Q: How does a small binder grip a surface that offers a greasy pocket, a proline-rich loop and exposed strand backbone, with charged residues close by? The target is a dirigent protein from finger millet (Eleusine coracana subsp. coracana), possibly one domain of it; dirigent proteins help plants control the stereochemistry of radical coupling. The binder is a nanobody, and both chains are numbered sequentially from their first residue.

Target sequence: MAYYAIAPLLCMLVQRELYMHLYMHQIVTEPNLNQGGVVGPPNPNGFGSTFVTNWLLANGPDPNATLIGRAEGILMKTSQANLDHWYSSMNFVFKDTRFSGSTLKVMGSVPQNGEMSIIGGTGQFVMAQGVVEHTIFNQDGHSRIYELNVHAFYTPMASSMVSDLLYT

Starting nanobody: DVQLVESGGGVVQPGGSLRLSCVASGYYVTQANHGWYRQAPGKEREKVAHIAVFGNTEYADSAKGRFTISRDESKNTVYLQMNSLRPEDTAAYYCRAVNLFTRETYWGQGTLVTVSS

The two are predicted to dock like this:
Amino acid sequence: MAYYAIAPLLCMLVQRELYMHLYMHQIVTEPNLNQGGVVGPPNPNGFGSTFVTNWLLANGPDPNATLIGRAEGILMKTSQANLDHWYSSMNFVFKDTRFSGSTLKVMGSVPQNGEMSIIGGTGQFVMAQGVVEHTIFNQDGHSRIYELNVHAFYTPMASSMVSDLLYT
Amino acid sequence: DVQLVESGGGVVQPGGSLRLSCVASGYYVTQANHGWYRQAPGKEREKVAHIAVFGNTEYADSAKGRFTISRDESKNTVYLQMNSLRPEDTAAYYCRAVNLFTRETYWGQGTLVTVSS
Repeated sequence: MAYYAIAPLLCMLVQRELYMHLYMHQIVTEPNLNQGGVVGPPNPNGFGSTFVTNWLLANGPDPNATLIGRAEGILMKTSQANLDHWYSSMNFVFKDTRFSGSTLKVMGSVPQNGEMSIIGGTGQFVMAQGVVEHTIFNQDGHSRIYELNVHAFYTPMASSMVSDLLYT
Repeated sequence: DVQLVESGGGVVQPGGSLRLSCVASGYYVTQANHGWYRQAPGKEREKVAHIAVFGNTEYADSAKGRFTISRDESKNTVYLQMNSLRPEDTAAYYCRAVNLFTRETYWGQGTLVTVSS
């Protein structure tokens, strides 16, 4: 009987949904600066500017909100026409007890209200896909706080099912 | 070398307007956060306005609704538009830059603003 061959197909058909309401904190000055410039532009319009990010993902907009994770990645100015338009590629690295160590791979543009794409994941979020809707909740000279609605589909694989497959 | 040169100060009547300019050389304004600070005689220097590389702005309570910070990348210049000026705005005004790629801080020499009848 091909029980072990059927198990991988059944696992791949069992999708989970994740809905999360988060706040992403971009801090652009001290204290708690959480991004760093690594490539400055060769021109005055800023095209090509590159930053690395370690932005806070929290359950609220306040500085003392509960840590959920970090948005770790890159931010590049890839538009020559819109000077406040940044390409973003980040790992949402979860640090909460439910998903600690798992990541969502999130790609899109900031800061304009819109959507970013979930193009993958690791750990519990293997095969993840979905969207992250973002809007500017608040901003000042110190920070830009994004309100996020995360909607992901993913297919967690139990290690026992994977182990059973390896013995066929 | 990095240099910030302020201009546009002067004497103006209460209710009047001035535009301060901060011309940068030795870096691009798109590489730095910028602020305007002021210092009246006998007082500590205080932040008036700030603009980040990413365009987000902030103002002191005393400046909100009256002052606007902006930048012109083509002229490598940061501006402070000051409207509805009051005698309490009388001070030396300084431009500050913090370059996000070198981590260096720069100040201009200052420009005087006097608001009096």

What does each side bring?

A: The structures and the verdicts on binding here are all computed predictions, and no experiment stands behind them. In the starting model, the nanobody's Phe54 sits among the target's Val28, Gln35, Phe51, Leu75 and Trp86, while its Phe101 covers Gly37 to Gly40 and Phe51. Tyr28 lies on the target's loop at Pro42, Asn43 and Pro44. Polar side chains, including Asn33 and Asn56, reach target backbone. One oddity is the binder's Glu58, which sits near the target's Asp140, a like charge, yet also hydrogen-bonds to the backbone of Gly141.

Q: Start with Asn56 in CDR2, whose side chain hydrogen-bonds to the backbone of the target's Asp140. What happens with N56H?

A: The design is predicted to bind worse, so the starting sequence remains the incumbent. The model no longer places residue 56 with confidence, and the hydrogen bond to Asp140 can't be counted on. Histidine can also hydrogen-bond, so its larger ring may simply fit less well here.

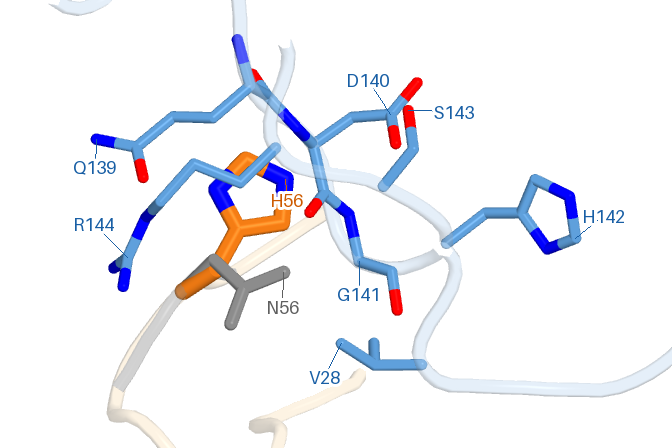
N56H laid onto the earlier design's pose, with the old side chain gray, the new one orange and target residues including Asp140, Gly141 and Arg144 blue. Only one of the repeated predictions is pictured each time, with dashes for its possible hydrogen bonds; the description keeps to bonds found in a majority of the models.

Q: Next door, F54I and G55H are made together. How does the pair fare?

A: It is predicted to destabilize the complex, and the incumbent stands. Phe54 fills the greasy pocket, and its backbone hydrogen-bonds to the target's Arg144; Gly55 only grazes Arg144. Neither replacement is confidently positioned. Isoleucine is greasy but not aromatic, which may matter beside Phe51 and Trp86, though the pair can't show which swap does the harm.

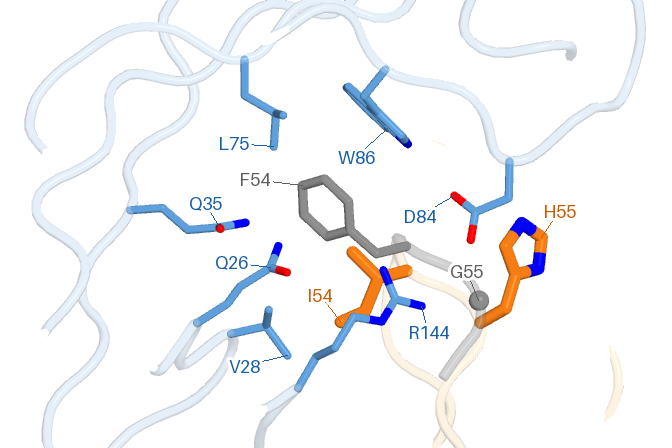
F54I and G55H beside the target's Val28, Gln35, Leu75, Trp86 and Arg144.

Q: And F54S with T57N, again from the starting sequence?

A: This design, too, is predicted to bind worse, and it is set aside. Serine is small and polar where phenylalanine filled a greasy pocket, a plausible reason for the loss. Thr57 had paired backbone to backbone with the target's Gly141, and neither new residue has a dependable position in the model. The two effects remain tangled.

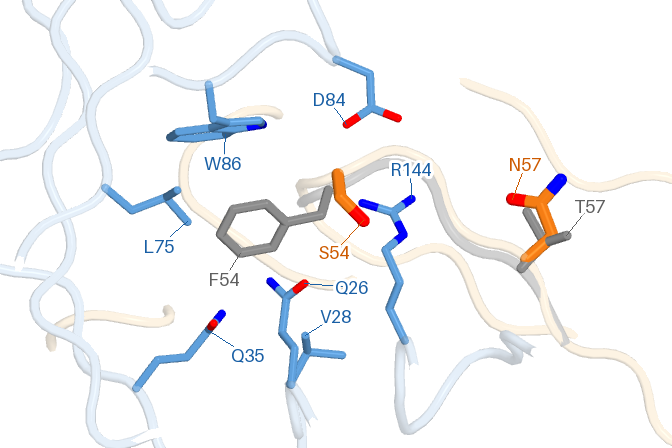
F54S and T57N laid onto the earlier design's pose, near the target's Gln35, Leu75, Trp86 and Arg144.

Q: Move to CDR3, where Leu100 rests on the target's Phe51. What does L100Q do?

A: It is predicted to bind better, and Gln100 is carried forward in a new incumbent. Gln100 still lies against Phe51, and its backbone now pairs with that of the target's Gly37. Elsewhere His50 loses its packing on Gly141, and Phe54 its packing on Val28. The added backbone pairing may outweigh those losses, although the glutamine side chain itself isn't what makes it.

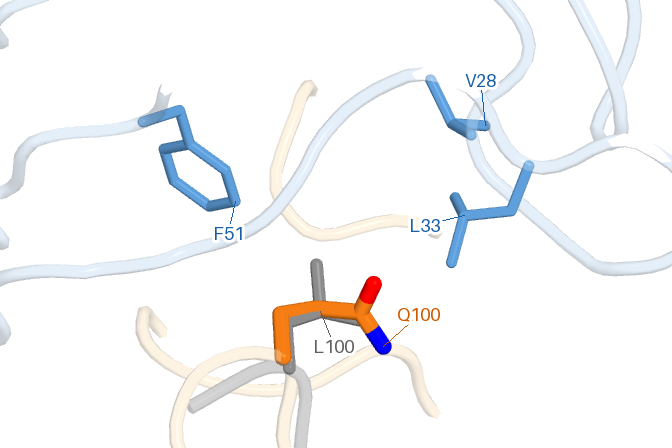
L100Q with the target's Val28, Leu33 and Phe51.

Q: With Gln100 in place, what about N33L plus F54H?

A: The complex is predicted to be strongly destabilized, so both swaps are dropped. Asn33, in CDR1, uses its side chain to hydrogen-bond to the backbone of the target's Val28, something leucine can't do. His54 replaces the ring in the pocket with a more polar one. Neither residue is placed reliably, and the design doesn't separate their contributions.

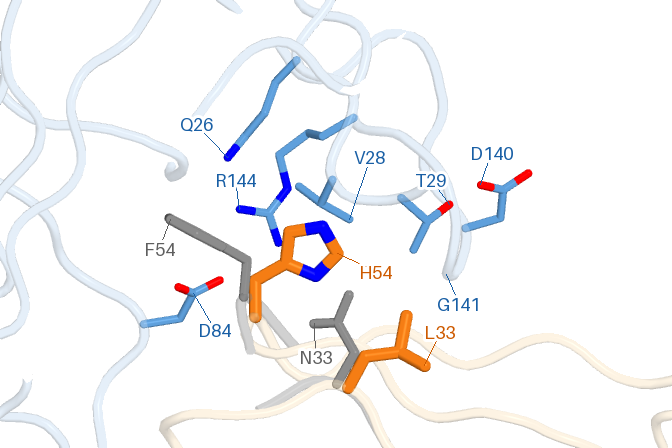
N33L and F54H near the target's Val28, Thr29, Asp140 and Arg144.

Q: Phe101 covers the target's Gly37, Val38, Val39, Gly40 and Phe51. What does F101R do there?

A: It is predicted to bind much worse, and Phe101 stays. This swap stands alone, so the predicted loss belongs to it. The likely reason is that arginine brings a positive charge to a mostly nonpolar surface; the model finds no trustworthy position for it.

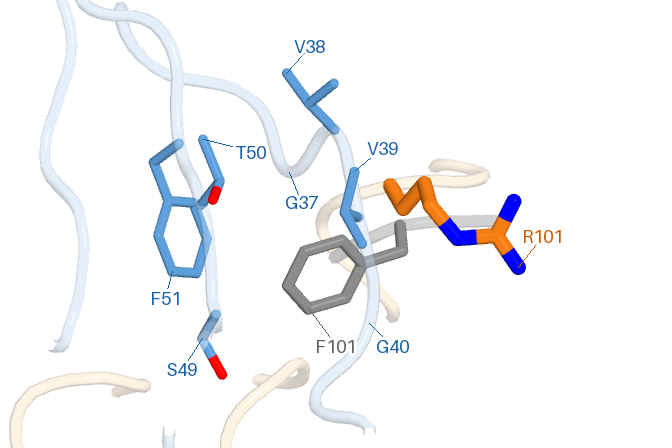
F101R against the target's Gly37, Val38, Val39, Gly40 and Phe51.

Q: Back to the pocket, with a single swap: F54L. Is leucine greasy enough?

A: No: the design is predicted to bind far worse than the incumbent. Phe54 contacts Gln35, Phe51, Leu75 and Trp86 on the target, while the placement of Leu54 is uncertain. Leucine is nonpolar, so greasiness alone doesn't seem to suffice; the missing aromatic ring is the likelier problem.

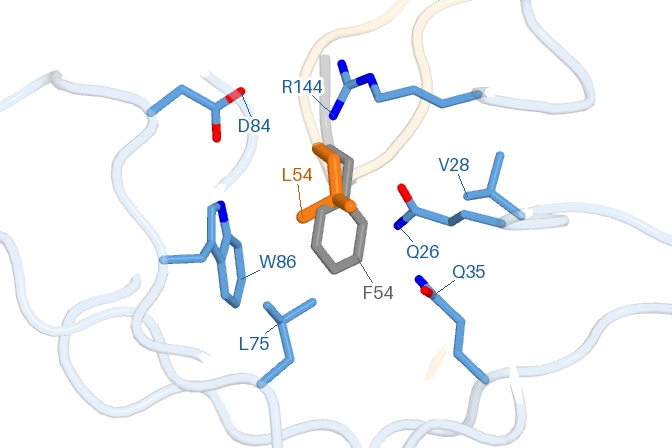
F54L with the target's Gln35, Leu75, Trp86 and Arg144.

Q: Now N56M and Q100Y together. In the incumbent, Asn56 hydrogen-bonds to the backbone of Asp140 and Ser143 and to Arg144. What changes?

A: Predicted binding is about level, so the incumbent keeps Asn56 and Gln100. Met56 trades the hydrogen bonds for packing on the target's Val28, Gln139, Ser143 and Arg144. Tyr100 loses the backbone pairing with Gly37, but its side chain hydrogen-bonds to Gln35 and to the backbone of Val28. Gains and losses may roughly cancel, and one swap could be masking the other.

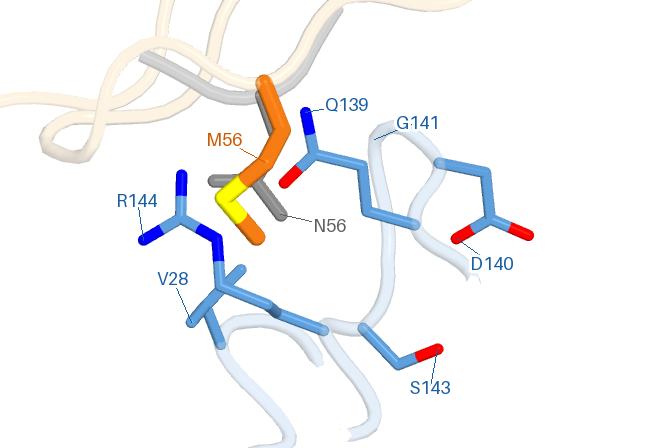
N56M with the target's Val28, Gln139, Ser143 and Arg144.

Q: What if the pocket residue carries a charge, as in F54E?

A: The complex is predicted to be severely destabilized, and Phe54 is retained. Glutamate puts a negative charge where an uncharged ring met Phe51, Leu75 and Trp86, a poor chemical match. Arg144 is nearby, but the model shows no dependable salt bridge to it, or any settled pose for Glu54.

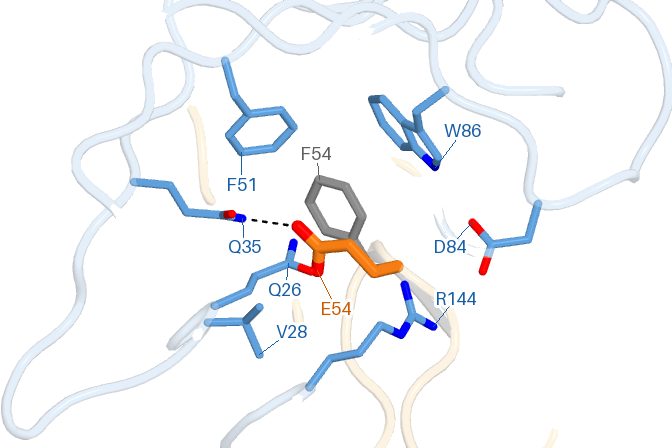
F54E with the target's Gln35, Phe51, Trp86 and Arg144.

Q: Tyrosine keeps the ring. What about F54Y, made alongside Y28M?

A: The pair is predicted to bind far worse than the incumbent. Tyr54 is aromatic but adds a hydroxyl, which may be unwelcome in a greasy pocket. Meanwhile Tyr28, which lies along Pro41 to Pro44 and hydrogen-bonds to the backbone of Pro42, gives way to methionine. Neither new residue is confidently placed, so the blame can't be divided.

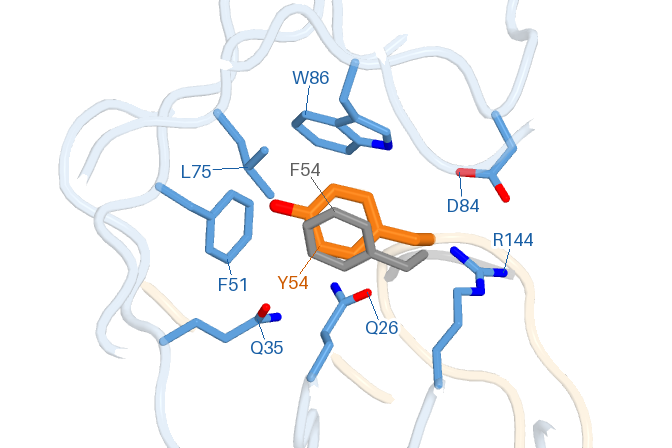
F54Y laid onto the earlier design's pose, near the target's Gln35, Phe51, Leu75 and Trp86.

Q: In CDR1, the side chains of Thr30 and Gln31 hydrogen-bond to the backbone of Pro44 and Pro41, respectively. What do T30L and Q31S do?

A: Together they are predicted to stabilize the complex, and both are carried forward. Both of those hydrogen bonds disappear. Leu30 packs on the target's Asn45 and Gly46, Ser31 makes only slight contact with Pro41, and the binder's Phe101 now reaches Pro41 as well. A greasier residue 30 may suit this loop, but the credit belongs to the pair.

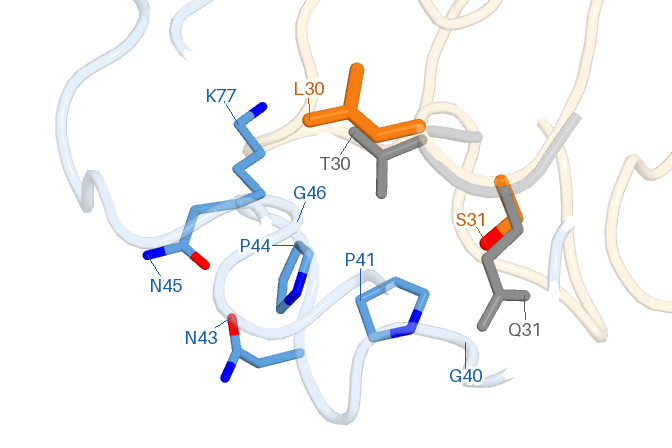
T30L and Q31S with the target's Pro41, Pro44, Asn45 and Gly46.

Q: The incumbent now has Leu30, Ser31 and Gln100. Thr57 only brushes Asp140 and Gly141, so what does T57A cost?

A: A great deal, by prediction: the design binds far worse and is rejected. That is surprising for so light a contact. Alanine is smaller than threonine and lacks its hydroxyl, but the contacts don't explain so large a drop, and Ala57 has no reliable position.

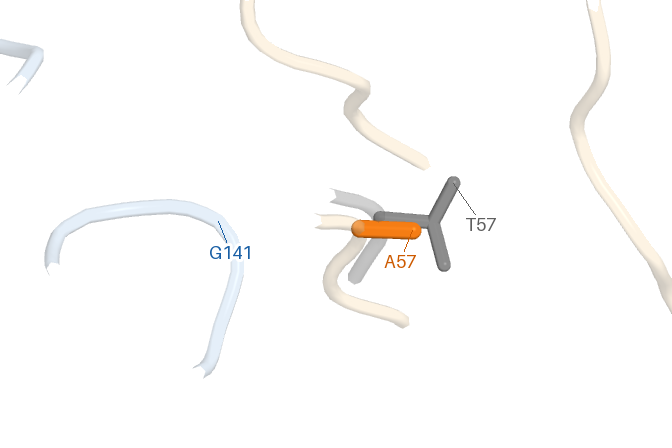
T57A beside the target's Gly141.

Q: What about Y28R with L30F, both facing the proline-rich loop?

A: This design is predicted to be much worse, so Tyr28 and Leu30 remain. Tyr28 had packed on Pro42, Asn43 and Pro44, and Leu30 on Asn45 and Gly46; both replacements are poorly defined in the model. Arginine swaps an aromatic ring for a charged chain, which may suit prolines less well. Whether Phe30 is harmful by itself is unknown.

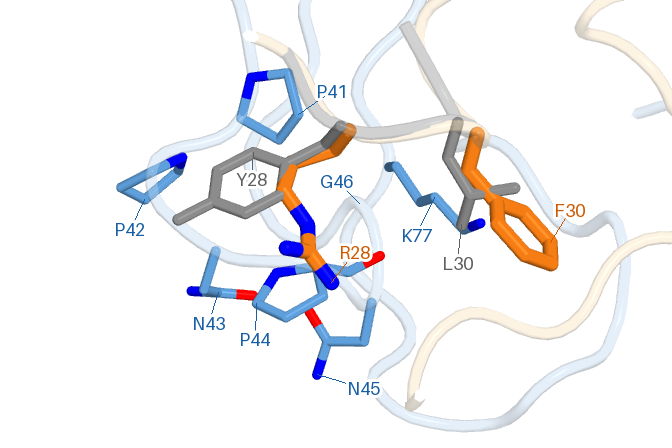
Y28R and L30F laid onto the earlier design's pose, near the target's Pro42, Asn43, Pro44 and Gly46.

Q: Try N56L and F101Y together.

A: Predicted binding hardly moves, so the incumbent stays as it is. Tyr101 keeps all of Phe101's packing and adds a side-chain hydrogen bond to the backbone of Val39. Leu56 gives up Asn56's hydrogen bonds and packs on Val28, Gln139, Gly141 and Arg144. Tyrosine's preserved ring may explain why it is tolerated, though the pairing could hide a small gain or loss.

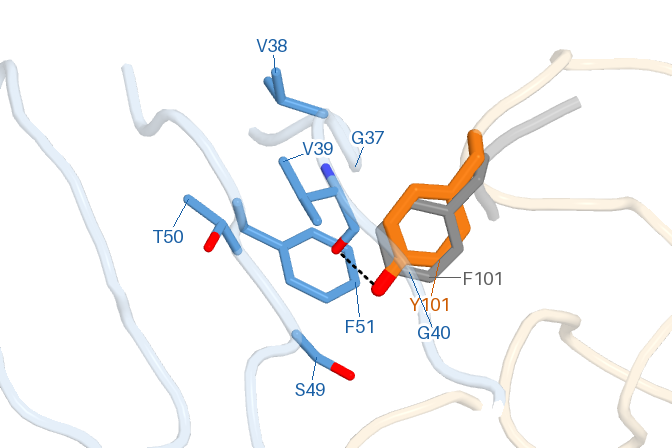
F101Y with the target's Gly37, Val38, Val39, Gly40 and Phe51.

Q: Return to residue 57 with a much larger side chain: T57F?

A: It is predicted to bind better, and Phe57 joins the incumbent. The model shows a backbone-to-backbone hydrogen bond with the target's Gly141, and Tyr28 gains packing on Pro41. No target contact is listed for the new ring itself, so its bulk may help indirectly, perhaps by steadying the loop; that remains a guess.

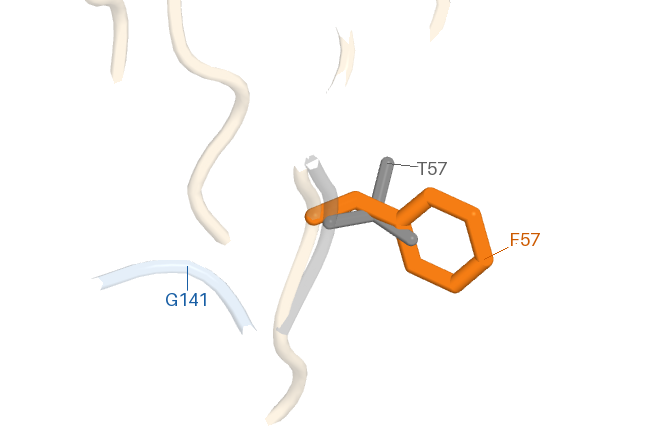
T57F beside the target's Gly141.

Q: Glu58 still sits near Asp140. What do E58T and G55W do together?

A: They are predicted to destabilize the complex greatly, and neither is kept. E58T removes the like-charge clash, but also the glutamate side chain that hydrogen-bonds to the backbone of Gly141. G55W puts a very large side chain where glycine barely met Arg144, and that bulk may be hard to fit. Both positions are uncertain in the model, and the swaps aren't tested apart.

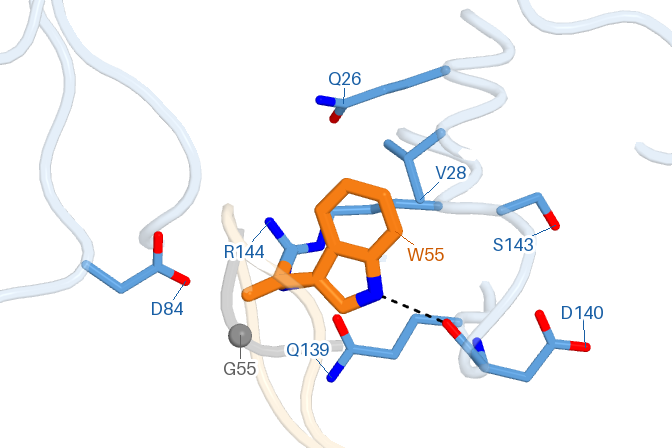
G55W near the target's Val28, Asp140, Ser143 and Arg144.

Q: How sensitive is residue 30 to shape? Take L30I.

A: Hardly at all, by prediction: the design is about equal to the incumbent, which keeps Leu30. Ile30 packs on Pro41 and Gly46 rather than Asn45 and Gly46. The two side chains are similar in size and equally nonpolar, which probably accounts for the tie.

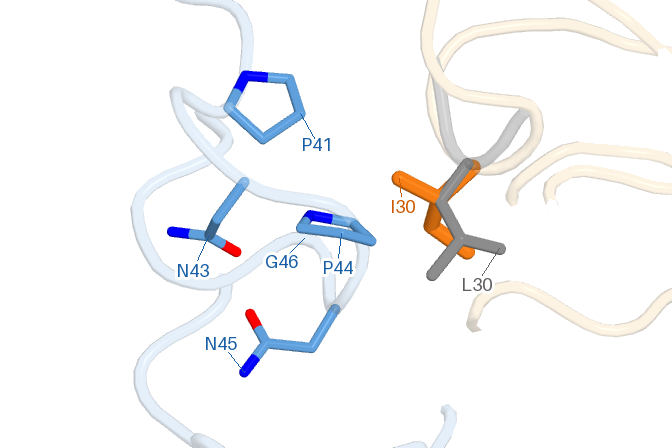
L30I with the target's Pro41, Pro44, Asn45 and Gly46.

Q: And Y28E with N56T?

A: This design is predicted to bind far worse, so the incumbent is unchanged. Glu28 touches only Pro44, where Tyr28 covered Pro41 to Pro44. Thr56 still hydrogen-bonds to the backbone of Asp140 but loses the bonds to Ser143 and Arg144. Leu30 also loses its packing on Gly46. Trading an aromatic ring for a charge beside prolines is a plausible cause, but Thr56 may share it.

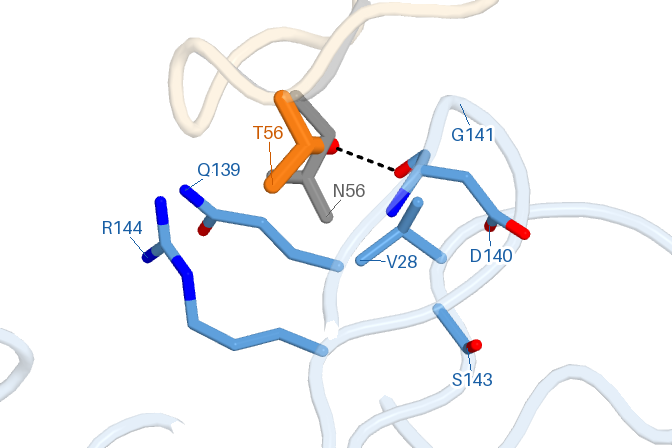
N56T with the target's Gln139, Asp140, Gly141, Ser143 and Arg144.

Q: So which design comes out on top?

A: It is the incumbent that carries T30L, Q31S, T57F and L100Q. It is predicted to bind far better than the starting nanobody, with moderate confidence in the modelled interface.

Best design: DVQLVESGGGVVQPGGSLRLSCVASGYYVLSANHGWYRQAPGKEREKVAHIAVFGNFEYADSAKGRFTISRDESKNTVYLQMNSLRPEDTAAYYCRAVNQFTRETYWGQGTLVTVSS

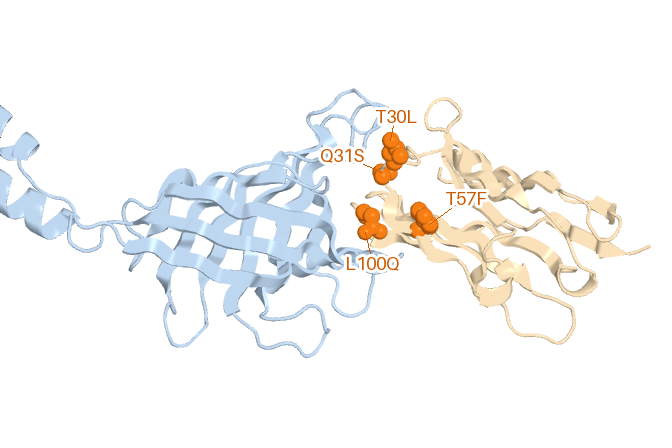
The whole final complex, with the target pale blue, the binder pale orange and the side chains that differ from the start shown as orange spheres.

Q: What, then, does this target want from a binder?

A: Above all, the predictions favor phenylalanine at binder position 54, in the pocket formed by Gln35, Phe51, Leu75 and Trp86. Leucine and glutamate each fail there alone, and isoleucine, serine, histidine and tyrosine fail in company. Position 101 wants an uncharged aromatic: arginine is predicted to be very damaging, while tyrosine holds level alongside another swap.

Against the proline-rich loop, Tyr28 looks worth keeping, since methionine, arginine and glutamate all appear in much worse designs, though never alone. Position 30 accepts leucine or isoleucine about equally; phenylalanine is unproven.

Near Asp140 and Gly141, position 57 favors phenylalanine over threonine and tolerates alanine badly, for reasons the contacts leave open. Asn56 is a sound choice for its hydrogen bonds. Histidine is predicted to be worse, while methionine and leucine break even only in pairs. Keeping Asn33, Gly55 and Glu58 is the cautious course, because their replacements were tested only in combinations that did worse.

At position 100, glutamine is predicted to beat leucine, with its backbone paired to Gly37. The broad advice is to put aromatic rings on the greasy surface, keep charge out of it, and let polar side chains and backbone meet the target's exposed backbone.